A binder for this site on a universal stress protein from the Terrabacteria group has to cover exposed aliphatic and aromatic side chains while accommodating the hydroxyls and charged groups that lie among them. The candidate is a helical minibinder of 92 residues. All structures and binding outcomes described here are computed predictions, not measurements.

Target sequence: MYKNILIAIPIGERGNDIFEAGLKLAKQNNARITLCHILSLQYIAPTYVNASVYMPQSVLYVNDRAEMEKLLNNYKKKASDAGINHIETVITASSTPSLAITEVVAPGYSCDLIVCGCSEKKGLMKFLGSTAAEITKSAHCDVWVVKNKNE

Starting binder: DKLKKLLKKVAKEIIKYVSPKEAKEVLVDLKAIDIESDKGADKKIIKRLFKLLAKNIRELIKKLSKDGKISKEQREKLKELAKEVVKFVKEN

In silico complex, binder last:
Amino acid sequence: MYKNILIAIPIGERGNDIFEAGLKLAKQNNARITLCHILSLQYIAPTYVNASVYMPQSVLYVNDRAEMEKLLNNYKKKASDAGINHIETVITASSTPSLAITEVVAPGYSCDLIVCGCSEKKGLMKFLGSTAAEITKSAHCDVWVVKNKNE
Amino acid sequence: DKLKKLLKKVAKEIIKYVSPKEAKEVLVDLKAIDIESDKGADKKIIKRLFKLLAKNIRELIKKLSKDGKISKEQREKLKELAKEVVKFVKEN
């Protein structure tokens, strides 16, 4: 059914549930895995305006790239131990993680399913505007949103 | 190289007409491409990052036009910049 499954790993402990769901499906389909994380970049407004300021010092990672690389490599090892050897890891940066997933990574690796988390935590942040909603809206392939176990 | 020159040109042209704060998404996408290029990212990823850049330039143009913040002449110059980005992707 699916041949290349994109598993979008967020920061934090939720990544394990998303990974395990995508891994199980990949095993059932004998599918390849594209394991990705999108580093969020933030623009910090400079005190003066010129081309050199905006490139090196005005944009900073929100997430630690090295930490996320270690995390994805651990998941890759986990998949290999479970018999999935066709797995690639992708870390890239974007101002818009949902579009990076739907317009850059999924099409770039010819993924036919996106497995992503619900960005929802307990509380009142249960409506729209979430990364998952944006992924579903803009994806060019099927999307599976993995819900929190605590809900 | 040609990629770095294009990134600098896009940034320079954009900030002629809008504050860096208003161009935030474009400037962040320029930095993302710079970073991924330096790390040796796959060409298919770089090409798609440029495609996303062009899309975000066009969205910026729409917002600025709707708000009346740029002239018709400025809008056309920014549209040509977006076309230049797309042309670079096709040629490289």
């Amino acid at each position: 059914m699916y041949k290349n499954i994109l598993i979008a790993i967020p920061i934090g402990e939720r990544g394990n549930d998303i990974f395990e769901a995508g891994l199980k499906l990949a095993k059932q389909n004998n599918a390849r895995i594209t394991l990705c994380h999108i580093l969020s970049l933030q623009y910090i407004a400079p005190t003066y305006v010129n081309a050199s300021v905006y490139m090196p010092q005005s944009v900073l990672y929100v997430n630690d790239r090295a930490e996320m690389e270690k995390l994805l490599n651990n998941y890759k090892k986990k998949a290999s131990d479970a018999g999935i050897n066709h797995i690639e890891t992708v870390i890239t940066a974007s101002s818009t993680p949902s579009l990076a997933i739907t317009e850059v990574v999924a099409p770039g690796y010819s993924c036919d399913l996106i497995v992503c988390g619900c960005s929802e935590k307990k509380g009142l942040m249960k409506f729209l505007g979430s990364t998952a909603a944006e992924i579903t809206k803009s994806a060019h392939c099927d999307v599976w949103v993995v819900k929190n176990k605590n809900e | 190289d040609k990629l770095k020159k294009l990134l600098k040109k896009v940034a320079k042209e954009i900030i002629k007409y809008v504050s860096p704060k208003e161009a935030k998404e474009v400037l962040v996408d320029l930095k993302a491409i710079d970073i991924e290029s330096d790390k040796g990212a796959d060409k298919k990823i770089i090409k798609r990052l440029f495609k996303l850049l062009a899309k975000n330039i066009r969205e910026l143009i729409k917002k600025l036009s709707k708000d009346g913040k740029i002239s018709k002449e400025q809008r056309e110059k920014l549209k040509e910049l977006a076309k230049e980005v797309v042309k670079f992707v096709k040629e490289n």

In the starting complex, binder helix 2 lies across target strand residues L41, Y43, V59, Y61, T92 and A93, and also reaches loop residue S95 and helical R65. Binder helix 3 covers a helical patch of the target running from L99 to Y109, while helix 1 meets target N50, Y54 and M55. Each round makes replacements in the incumbent, the best design so far, and is judged against it.

Round 1 tries K31L+K39N+R48H, which ranks worse and is dropped. In helix 2, binder K31 rests on target M55 and V59, whereas the shorter leucine only grazes L41. In helix 3, binder H48 stays against target V104 and P107 but lacks the arginine's hydrogen bond to the E103 backbone. These losses may outweigh both the removal of a positive charge beside target R65 and a new hydrogen bond from binder E36 to the backbone of target A93.

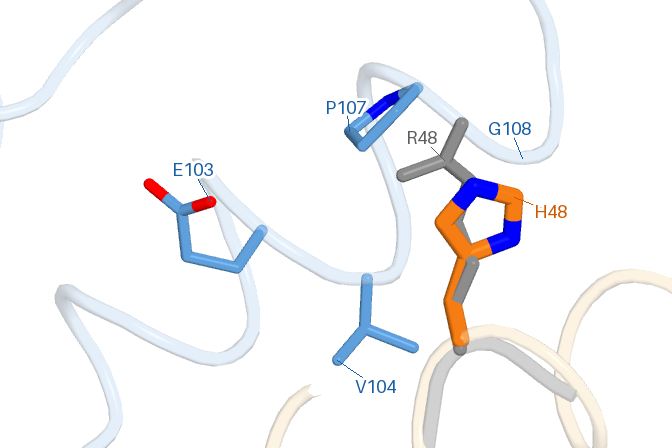
Binder R48H, with the old side chain in gray, the new one in orange, and target E103, V104, P107 and G108 in blue. Each close-up shows one of several predicted models, with close polar atoms joined by dashes; the text counts only contacts that most of the models share.

In round 2, K24R+V28I ranks better and becomes the incumbent. Binder R24 settles against target Y43, which the lysine hardly reached. Binder I28 keeps the valine's contacts with target L41, Y43 and S95 and adds V59, and the backbone of binder E25 gains a hydrogen bond to target S95. Fuller coverage of the nonpolar strand surface by helix 2 is a likely reason, though neither replacement is tested alone.

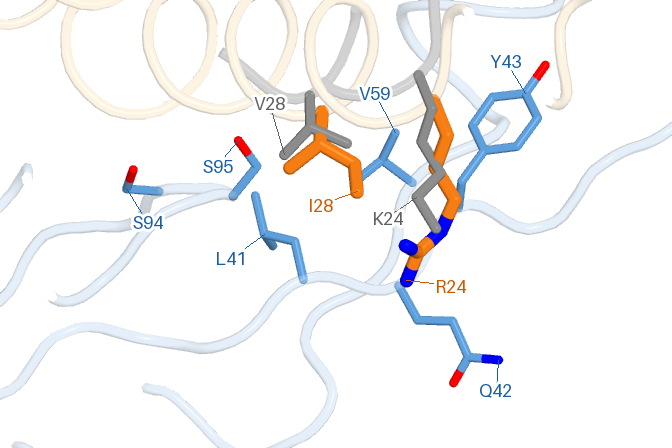
Binder V28I and K24R beside target L41, Y43, V59 and S95.

Round 3, I28F+E36L, ranks far worse. The variant cannot be placed on the target with confidence, so only the old contacts offer clues. Phenylalanine may be too bulky for the space binder I28 fills, and leucine cannot reproduce the salt bridge between binder E36 and target R65.

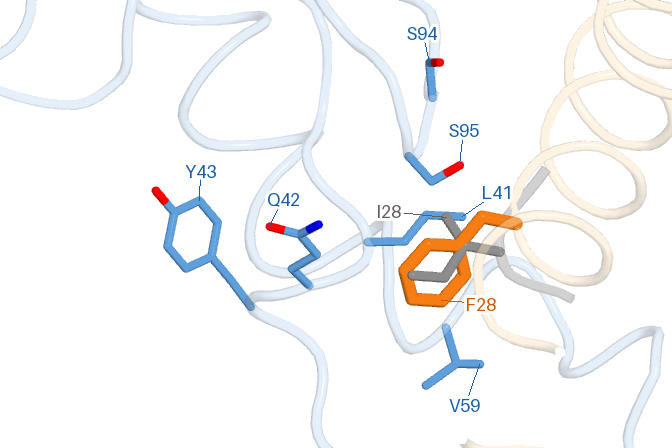
Binder I28F among target L41, Y43, V59 and S95.

With L27F+I35Y, round 4 ranks far worse. Binder L27 leans on target Y43, but the phenylalanine here only brushes V59. Binder Y35 retains target Y61 and extends to R65, which binder K39 no longer lies against. Either the lost Y43 contact or the rearrangement around target R65 could be responsible.

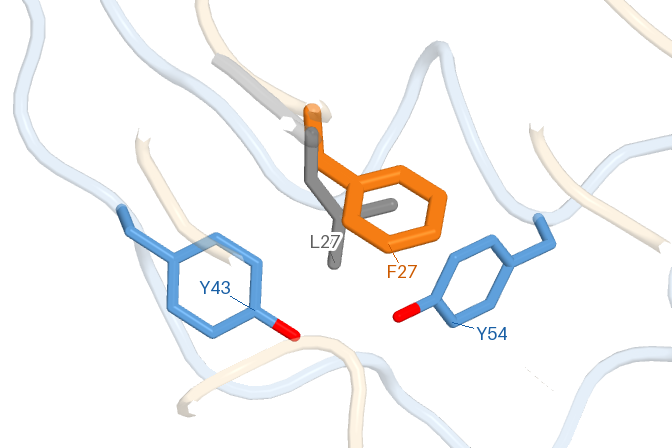
Binder L27F with target Y43 and Y54.

Round 5 introduces K39S+N56D and ranks far worse, with no reliable binding mode. Serine is probably too short to lie along target R65 as binder K39 does. Binder N56, in helix 3, sits at the fringe of target S95, T96 and L99, none of which offers a countercharge to aspartate.

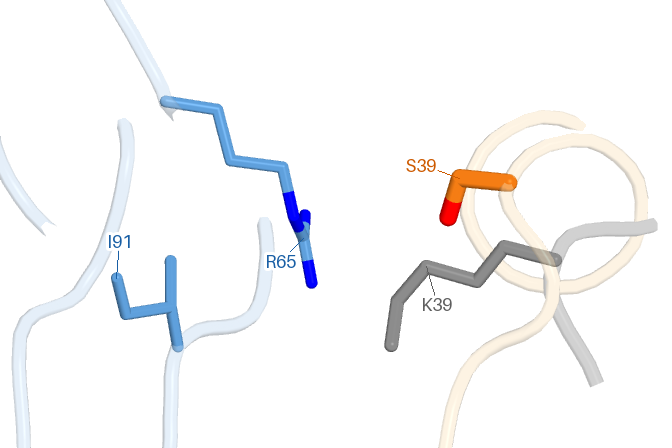
Binder K39S near target R65 and I91.

In round 6, L6I+K39R+K44F ranks about level with the incumbent, which stays. Binder position 6 has no lasting target contact with either side chain, and R39, like the lysine, lies against target R65. Binder F44 adds target Y109 to the G108 contact, while binder L7 loses target M55. The gain and loss may cancel, or both may matter little.

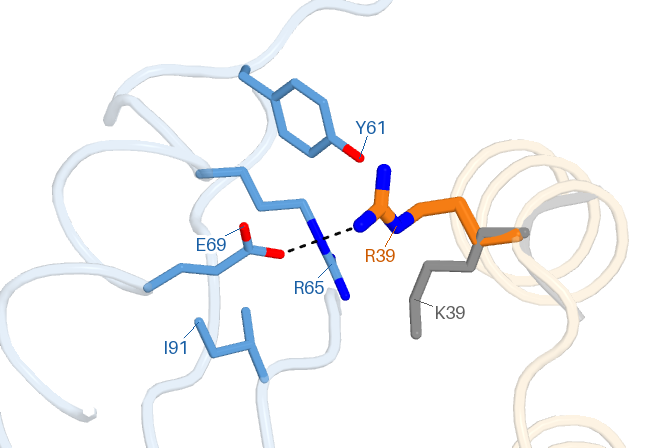
Binder K39R with target Y61, R65, E69 and I91.

L27V+L30M+I35A, in round 7, ranks worse. The smaller side chains at binder positions 27 and 35 let go of target Y43 and Y61, and binder M30 skims target Y54 where leucine rested on M55. Binder L7, P20 and E25 lose contacts too. Trimming helix 2 plausibly leaves the target's aromatic rings less well covered.

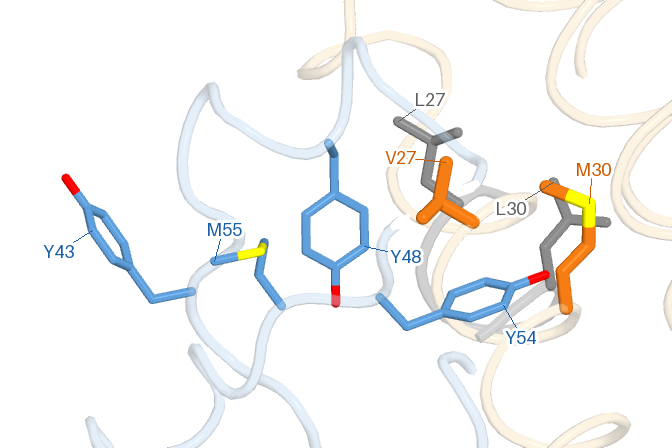
Binder L27V and L30M with target Y43, Y48, Y54 and M55.

Round 8 tests L49M+N56Q+I61T, and the design ranks far worse. No dependable complex emerges to explain why. All three positions are in binder helix 3: L49 contacts target V104, N56 is peripheral, and I61 has no persistent target contact. A polar threonine at 61 might disturb the binder's own packing, but that is conjecture.

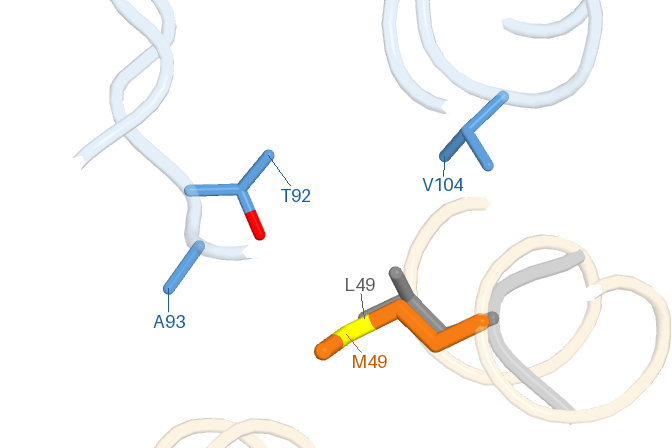
Binder L49M, overlaid on the earlier design's pose, with target T92, A93 and V104.

For round 9, I28L+I35Y+E36Q ranks far worse, and its placement is uncertain. Leucine moves the branch point of a binder side chain fitted among target L41, Y43, V59 and S95, tyrosine adds bulk beside target Y61, and glutamine removes the charge that pairs with target R65. Both variants lacking binder E36 fare badly, although each carries other replacements.

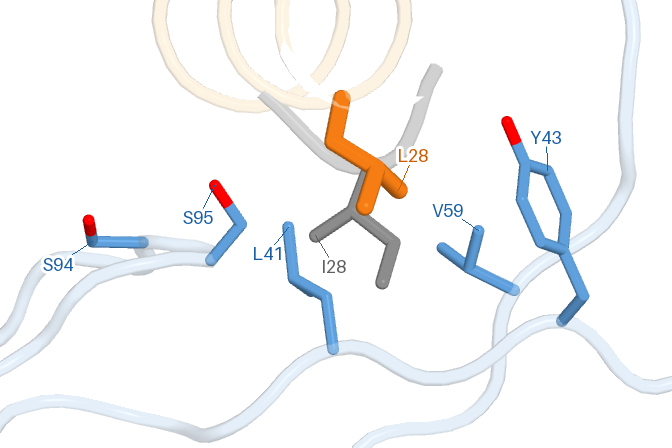
Binder I28L among target L41, Y43, V59 and S95.

Round 10 pairs K12A+L52V and ranks worse. Binder K12, in helix 1, has only a glancing contact with target A51 to lose. Binder L52 sits firmly on target L99 and V104, which the shorter valine scarcely reaches, so lost nonpolar packing under helix 3 is the likelier cause. Binder I28 also loses target V59, and binder E25 its backbone hydrogen bond to target S95.

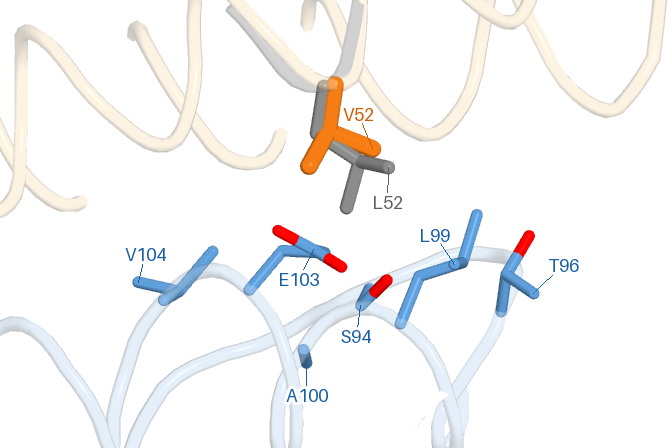
Binder L52V facing target L99, A100, E103 and V104.

In round 11, E25N+R48N ranks better, and both replacements are carried forward. Binder N25 meets target S95 just as the glutamate did, so the contacts show no advantage there. Binder N48 gives up the arginine's contact with target P107 but stays on V104 and hydrogen bonds to its backbone. A compact amide is a good partner for exposed backbone, which may account for the gain.

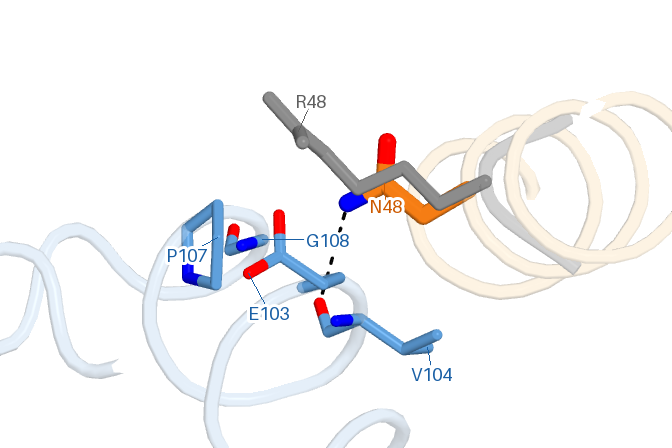
Binder R48N with target E103, V104, P107 and G108.

Round 12 brings A32E+I35K+I45V, which ranks far worse and yields no trustworthy complex. Binder A32 sits directly on target A93, probably leaving little room for a charged glutamate. Binder I35 by now only grazes target R65, where a lysine would add like charge. Valine at binder position 45 would also offer less surface to target V104 and Y109.

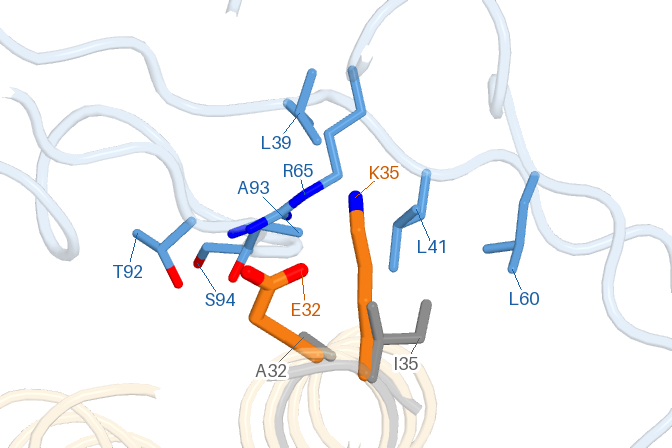
Binder A32E and I35K, overlaid on the earlier design's pose, with target L41, R65, T92 and A93.

The L27M+A32P variant of round 13 ranks far worse. Binder P32 still touches target A93, but the binder shifts: M27 fails to hold target Y43, binder E36 comes off target T92, and binder K44 off target Y109. Proline lacks the backbone NH needed for helical hydrogen bonding, so distortion of helix 2 is a reasonable suspicion.

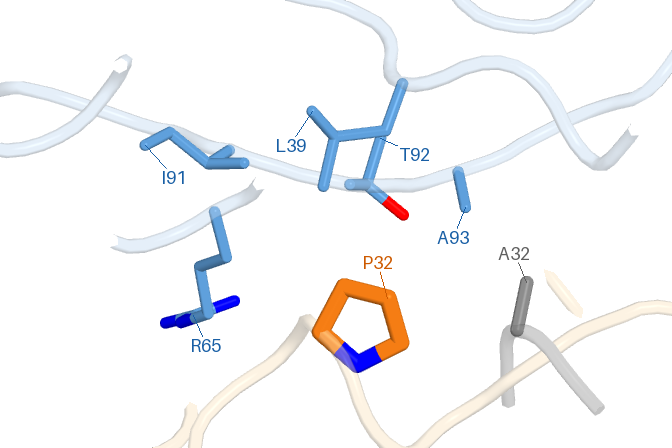
Binder A32P, with the old binder overlaid on the new pose, near target R65, T92 and A93.

Round 14 combines I35V+K39R+L49M, ranks better and supplies the new incumbent. Binder V35 rests on target Y61, a contact that the isoleucine had ceased to make. Binder R39 and M49 keep their predecessors' partners, target R65 and V104, while binder K44 loses target Y109. The restored Y61 contact is the most visible gain, but the credit belongs to the three replacements jointly. L49M also appeared in round 8, a reminder that a poor combination need not condemn each member.

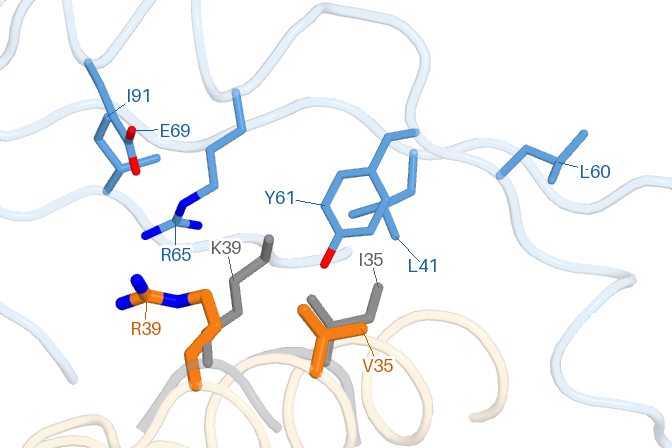
Binder K39R and I35V with target L41, Y61, R65 and E69.

In round 15, P20I+D29Q ranks far worse. Binder loop position 20 contacts target Y43 with either residue. Binder D29, however, hydrogen bonds to both the side chain and the backbone of target S95, and the longer glutamine makes neither bond, merely brushing S94. Binder N25 also stops packing against target S95. Losing this polar anchor probably outweighs a contact gained between binder K31 and target M55.

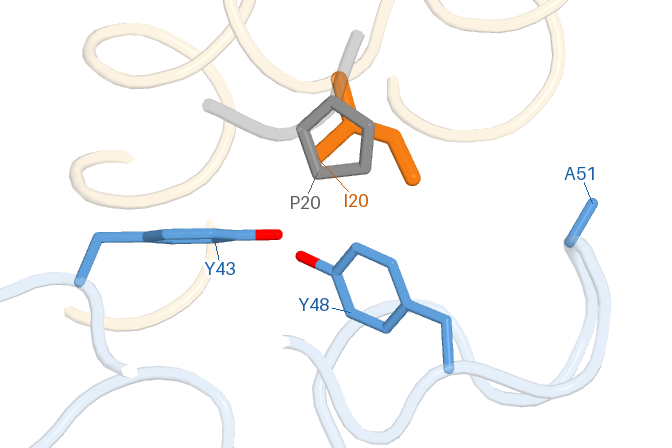
Binder P20I near target Y43, Y48 and A51.

L27R+N56D ranks worse in round 16. Binder R27 loses the leucine's contact with target Y43, and binder D56 forms a salt bridge with target R65 in place of the asparagine's hydrogen bond to T96. The binder now sits differently on the target, so the salt bridge belongs to another arrangement and is no simple addition to the existing interface.

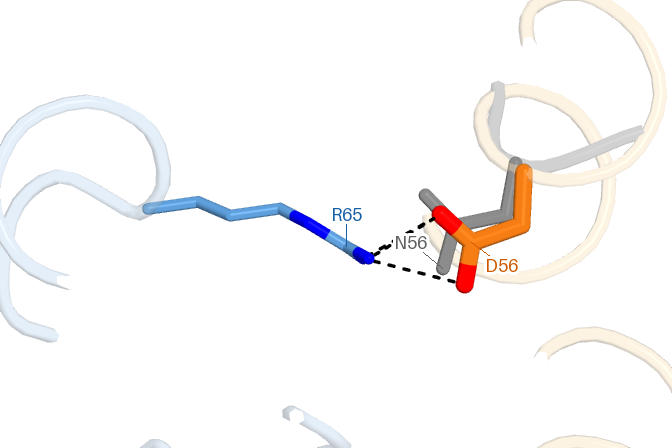
Binder N56D and target R65, with the old binder overlaid on the new pose.

Round 17 tries L27F+V35F, which ranks about the same and is not kept. Binder F27 holds target Y43 this time, binder F35 covers target Y61 and R65, and binder P20 loses target Y43. The contrast with round 4 suggests that ring size alone was not the trouble there. The tyrosine hydroxyl or the different background sequence may explain the difference.

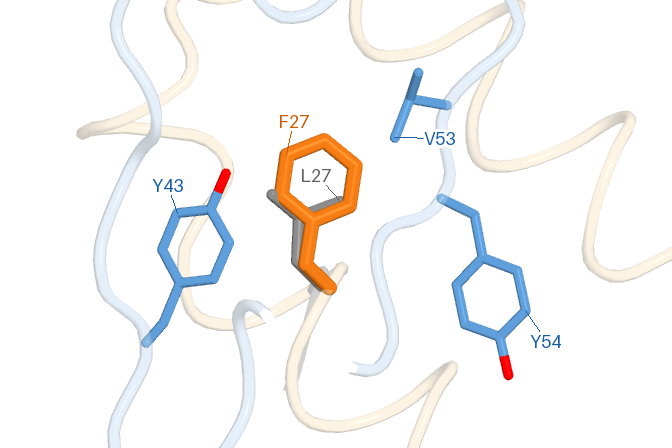
Binder L27F with target Y43, V53 and Y54.

The best design overall is the incumbent from round 14, carrying K24R+E25N+V28I+I35V+K39R+R48N+L49M. It ranks far better than the starting binder, and its interface is predicted with confidence.

Final binder: DKLKKLLKKVAKEIIKYVSPKEARNVLIDLKAIDVESDRGADKKIIKNMFKLLAKNIRELIKKLSKDGKISKEQREKLKELAKEVVKFVKEN

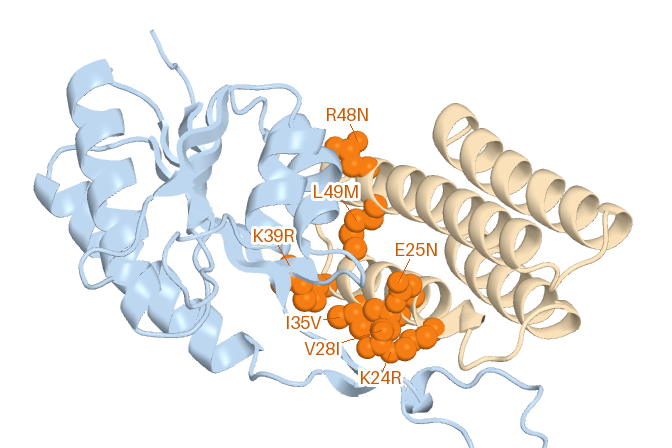
The whole final complex, with the target in pale blue, the binder in pale orange and side chains that differ from the start as orange spheres.

For this target, the predictions favor a binder whose helix 2 covers the strands with closely fitted side chains: R24 and L27 on target Y43, I28 on target L41 and V59, a small A32 against target A93, and a nonpolar residue such as valine at 35 on target Y61. Phenylalanines at binder positions 27 and 35 are tolerated together, without evident benefit. The favored polar contacts are binder D29 and the backbone of position 25 with target S95, and binder E36 with target R65. A long lysine or arginine at binder position 39 is accepted beside that arginine despite the like charge.

On helix 3, the predictions favor nonpolar I45, M49 and L52 over target L99, V104 and Y109, with asparagines at binder positions 48 and 56 hydrogen bonding to the target's V104 backbone and T96. Since replacements always come in groups, the cautions are inferences. In the binder, they argue against proline or charge at 32, an aromatic ring at 28, shortening the leucines at 27 and 52, aspartate at 56, and giving up the carboxylate at 29 or 36.